Interviewer: The target is a MADF domain-containing protein from Obtectomera: MACSKEKEVLFNVLDLYRDMPYLWLKSHKDYSNQPLRTEGFRVLLEIYKTFDEKATVKTIKNKLMNMRTNANARFANELAAVFSRV

The starting minibinder is: GIEELAEEIVDLTNEVLDEVDESDEYFTPEEIVEKIAKRIEEKLLDKTDDPKERKQIKLFLKVLKKEGPKILENLPPVMAPGALVKAVAKYANN

Designer: All structures and binding outcomes here are computed predictions, not measurements.

Interviewer: True or false: changing the binder's glutamine 56 to leucine and leucine 75 to valine costs binding.

Designer: False; predicted binding holds. Leu56 loses a hydrogen bond to the backbone of target Phe83 but lies against that residue and Val86, while Val75 lets go of target Arg18. Gains and losses may cancel. The starting design remains the parent, the best so far.

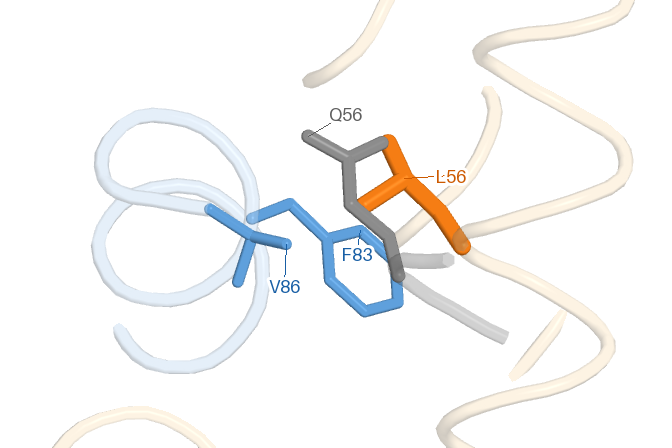
Glutamine 56 to leucine beside target Phe83 and Val86, with the old side chain gray, the new orange and target residues blue. Each close-up shows one of several predicted models, with close polar atoms joined by dashes; the text goes by what most predictions agree on, which may be fewer bonds.

Interviewer: What's the verdict on aspartate 18 to serine with alanine 92 to aspartate?

Designer: Neutral in the prediction. The binder sits differently, giving up Asp18's salt bridge to target Arg68 while Asp92 meets target Lys7. The parent stays.

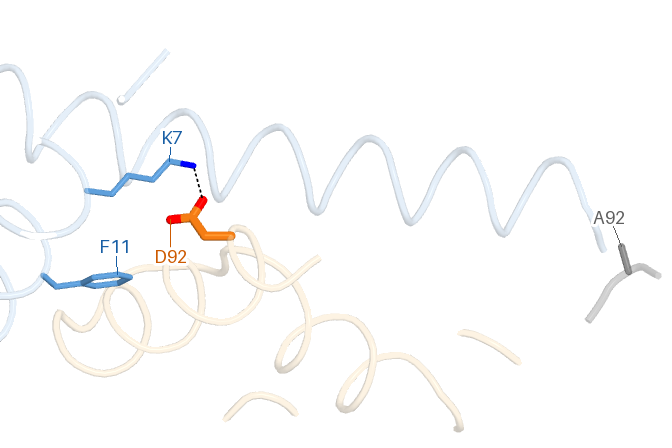
Alanine 92 to aspartate near target Lys7 and Phe11, with the old binder overlaid on the new pose.

Interviewer: How does asparagine 74 to leucine alter recognition of the target?

Designer: Predicted recognition improves, and this becomes the parent. Both side chains only graze target Arg18 and Trp24, so contacts don't explain it. Leucine may suit the binder's third helix better.

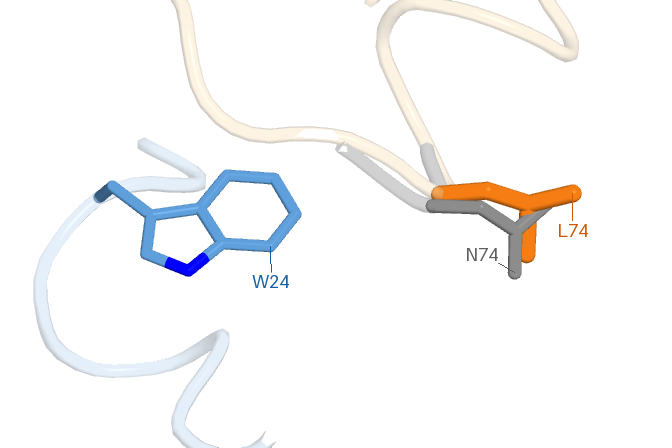
Asparagine 74 to leucine near target Trp24.

Interviewer: True or false: glutamine 56 to tyrosine with glutamate 73 to glycine weakens binding.

Designer: False; modelled binding is retained, as is the parent. Tyr56 reproduces glutamine's hydrogen bond and packing with target Phe83, and position 73 stays peripheral.

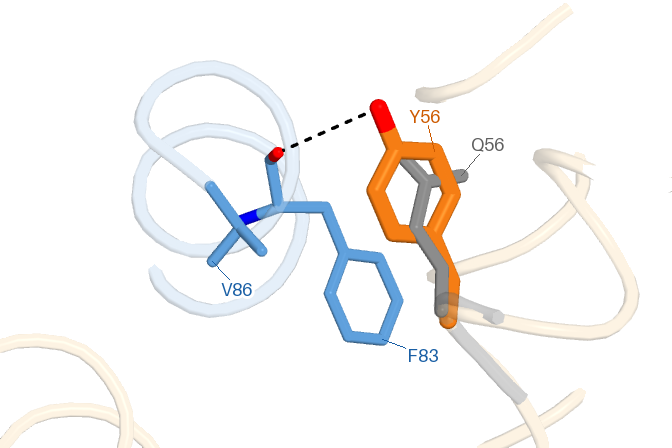
Glutamine 56 to tyrosine beside target Phe83 and Val86.

Interviewer: What's the verdict on glutamate 25 to isoleucine with valine 88 to leucine?

Designer: Unfavourable, with far weaker predicted binding. Position 25 loses a faint contact with target Lys26, while Leu88 presses against target Val82 and Phe83. Crowding is possible, but neither replacement can be blamed alone.

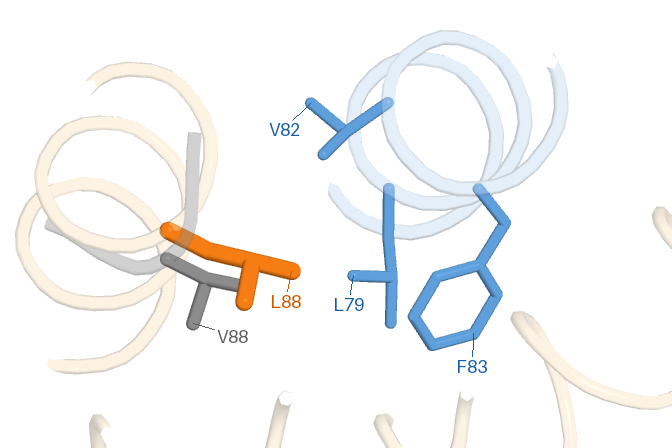
Valine 88 to leucine among target Leu79, Val82 and Phe83.

Interviewer: How does phenylalanine 60 to isoleucine alter recognition?

Designer: Computed recognition worsens sharply. Phe60 rests on target Leu79, whereas this design cannot be placed reliably on the target. A shorter, branched side chain probably cannot fill the ring's space.

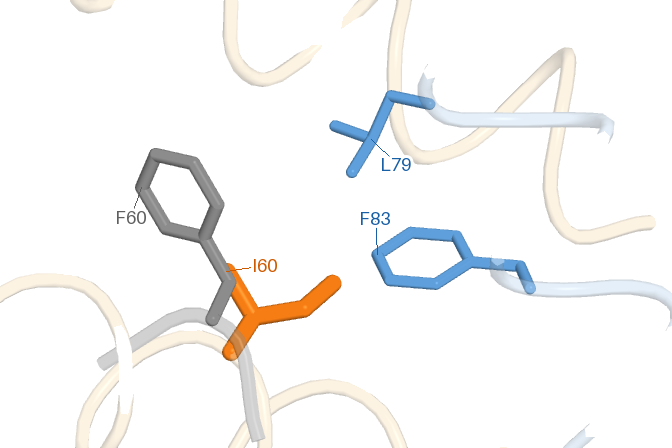
Phenylalanine 60 to isoleucine, overlaid on the earlier pose, near target Leu79 and Phe83.

Interviewer: True or false: proline 29 to alanine with leucine 74 to isoleucine costs binding.

Designer: True, predicted binding drops. Ala29 loses proline's light touch on target Leu25 and Ser27, while Ile74 skims target Arg18 and Trp24 as leucine does. These small changes don't reveal which replacement matters.

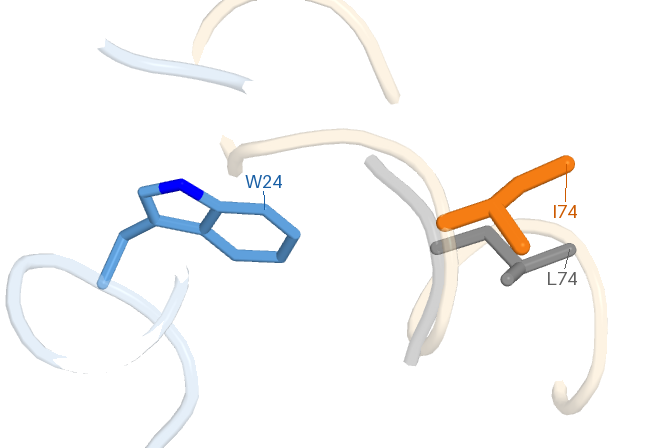
Leucine 74 to isoleucine near target Trp24.

Interviewer: And the verdict on proline 29 to asparagine alone?

Designer: Unfavourable, with weaker binding expected. Asn29 still brushes target Leu25 but no longer Ser27. Both designs lacking this proline fare worse, so its rigid ring may help shape the binder's second helix.

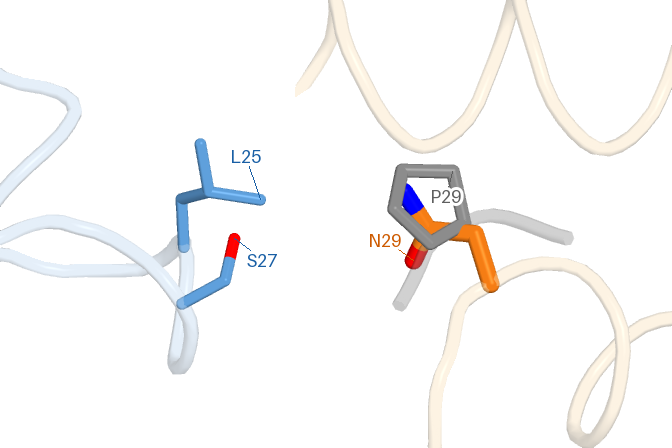
Proline 29 to asparagine near target Leu25 and Ser27.

Interviewer: How does alanine 92 to serine affect recognition?

Designer: Predicted recognition is unchanged, so the parent stands. Either small residue sits at the fringe, near target Val82 and Val86, and serine adds only a glancing contact with target Arg85.

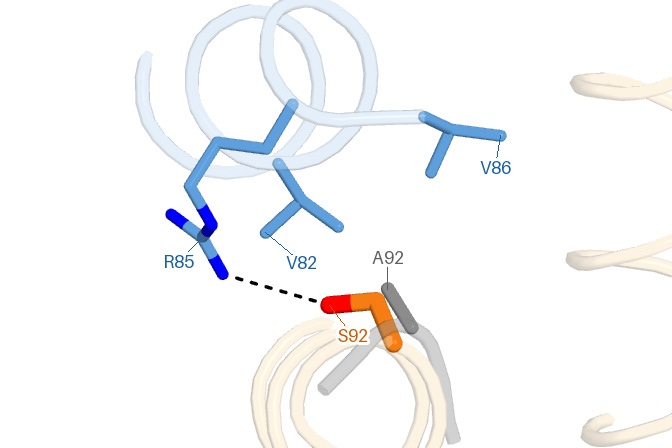
Alanine 92 to serine near target Val82, Arg85 and Val86.

Interviewer: True or false: alanine 6 to glycine with proline 76 to valine sacrifices some binding.

Designer: True, in the prediction, and the pose shifts. Gly6 lacks the methyl that nestles against target Ala76, Leu79 and Ala80. Binder Val76 meets target Ala71 instead of Tyr17, Arg18 and Trp24. Either loss could be responsible.

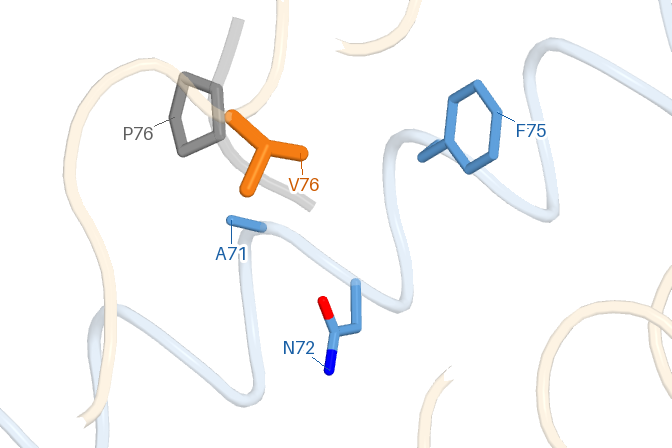
Proline 76 to valine near target Ala71, Asn72 and Phe75, with the old binder overlaid on the new pose.

Interviewer: What's the verdict on leucine 5 to tyrosine?

Designer: Unfavourable: computed binding is much weaker. Both residues touch target Phe83, though the larger, polar-tipped ring may fit poorly. Binder Tyr26 also leaves target Tyr31 and Ser32, but the contacts don't clearly explain so large a drop.

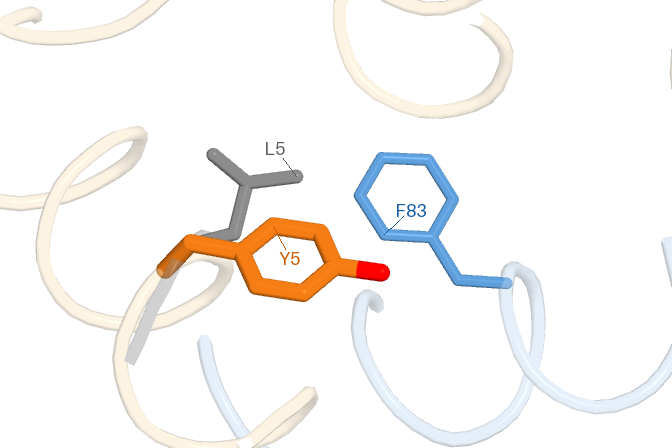
Leucine 5 to tyrosine beside target Phe83.

Interviewer: How does phenylalanine 27 to methionine alter recognition?

Designer: Modelled recognition is about the same. Phenylalanine only skirts target Lys26 and Ser27. Methionine makes a backbone-to-backbone hydrogen bond with that serine, without evident benefit, and isn't kept.

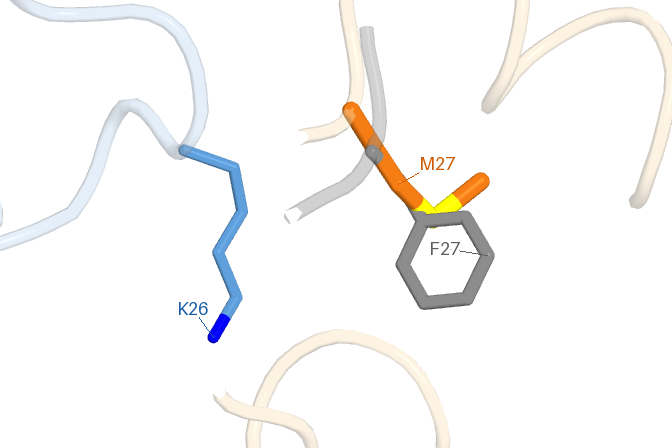
Phenylalanine 27 to methionine near target Lys26.

Interviewer: True or false: alanine 6 to leucine costs binding.

Designer: True, the predicted loss is large, and no dependable bound arrangement emerges. Alanine fits closely against target Ala76, Leu79 and Ala80, probably leaving too little room for leucine.

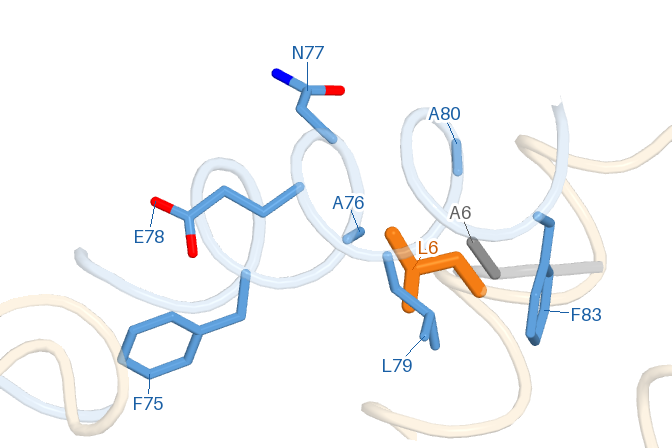
Alanine 6 to leucine, overlaid on the earlier pose, facing target Ala76, Leu79 and Ala80.

Interviewer: What's the verdict on tyrosine 26 to alanine with leucine 75 to phenylalanine?

Designer: Favourable: predicted binding improves, and both enter the parent. Ala26 keeps contact with target Lys26 but gives up Tyr31 and the hydrogen bond to Ser32, so those appear dispensable. Phe75 lies against target Arg18, as leucine does. Aromatic rings can attract arginine's flat, positive group, but neither replacement earns the credit alone.

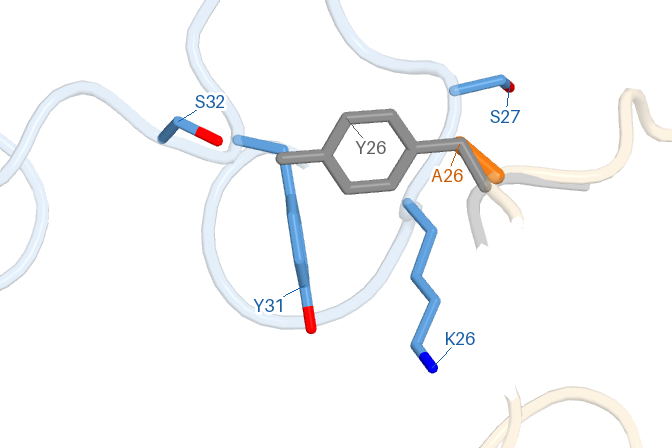
Tyrosine 26 to alanine near target Lys26, Ser27, Tyr31 and Ser32.

Interviewer: How do alanine 26 to proline and phenylalanine 75 to aspartate alter recognition?

Designer: Expected recognition is unchanged, and neither is kept. Contacts with target Lys26 and Arg18 loosen, while binder Pro29 settles against target Leu25. So the ring at 75 doesn't seem essential.

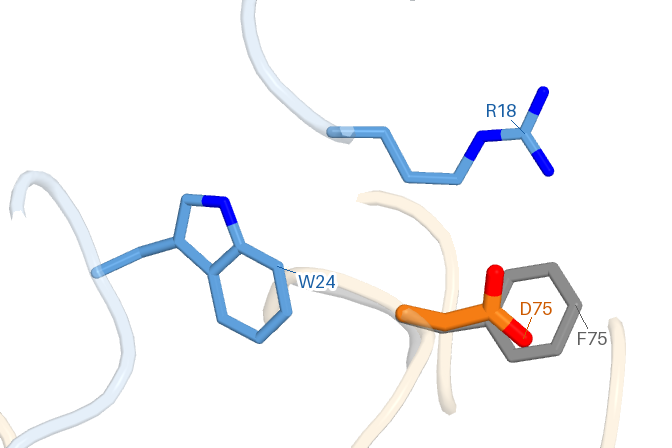
Phenylalanine 75 to aspartate near target Arg18 and Trp24.

Interviewer: True or false: phenylalanine 60 to tyrosine weakens binding.

Designer: False; predicted binding is retained. Tyrosine covers target Leu79 as phenylalanine does. Set beside the isoleucine design, this suggests the aromatic ring matters. The parent keeps phenylalanine.

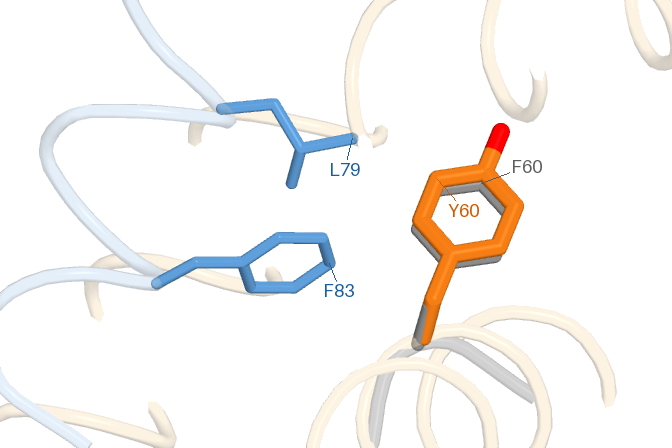
Phenylalanine 60 to tyrosine beside target Leu79 and Phe83.

Interviewer: What's the verdict on alanine 6 to methionine?

Designer: Unfavourable, with far weaker modelled binding. Met6 keeps alanine's partners and adds target Phe83, but binder Ile2, Leu5 and Ile9 lose target Ser84, Phe83 and Leu79, respectively. The extra bulk probably wedges the helices apart.

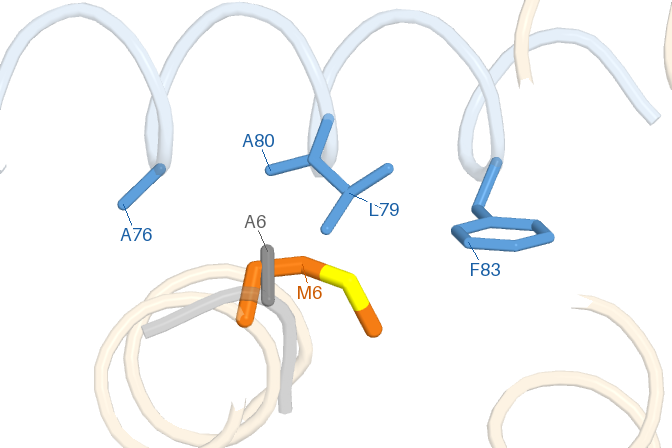
Alanine 6 to methionine among target Ala76, Leu79, Ala80 and Phe83.

Interviewer: How do phenylalanine 27 to valine and proline 81 to glutamine alter recognition?

Designer: Predicted recognition improves, and both are kept. Gln81 preserves proline's contact with target Phe75 and adds a hydrogen bond to target Asn72, a natural partner for an amide. Val27 now leans on target Lys26, while binder Asp21 and Ala26 release it. Either replacement, or both, could supply the gain.

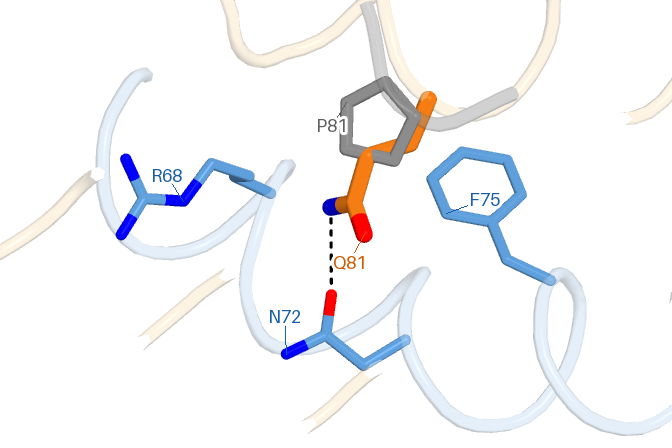
Proline 81 to glutamine near target Arg68, Asn72 and Phe75.

Interviewer: Which design comes out best overall?

Designer: That one, predicted to bind far better than the start. It carries tyrosine 26 to alanine, phenylalanine 27 to valine, asparagine 74 to leucine, leucine 75 to phenylalanine and proline 81 to glutamine, and its interface is modelled with confidence.

Its sequence is: GIEELAEEIVDLTNEVLDEVDESDEAVTPEEIVEKIAKRIEEKLLDKTDDPKERKQIKLFLKVLKKEGPKILELFPPVMAQGALVKAVAKYANN

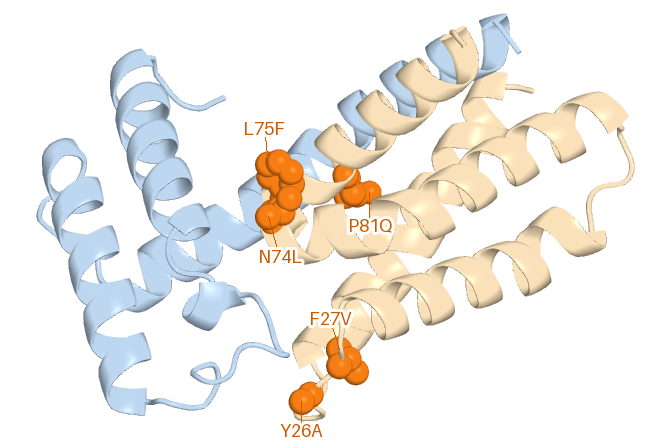
The whole final complex, with the target pale blue, the binder pale orange and side chains differing from the start as orange spheres.

Interviewer: What does this target want from a binder?

Designer: The predictions favour a close hydrophobic fit along the target helix bearing Phe75, Leu79 and Phe83, supplied by binder Ile2, Leu5, Ala6, Ile9, Val10, Phe60 and Val85. They prefer leucine at 5, little alanine at 6 and an aromatic ring at 60.

Alongside, binder Asn14 and Gln81 hydrogen-bond to target Asn72, and binder Asp18 and Asp21 pair with target Arg68. Nonpolar binder residues 75 to 79 cover the patch around target Arg18 and Trp24, while binder Val27 and Pro29 meet target Lys26 and Leu25. Leucine is favoured over asparagine at 74, and positions 56 and 92 appear tolerant.

The predictions argue against bulk at binder position 6, tyrosine at 5, and removing the ring at 60 or the proline at 29. They also discourage adding a contact at the expense of its neighbours' fit.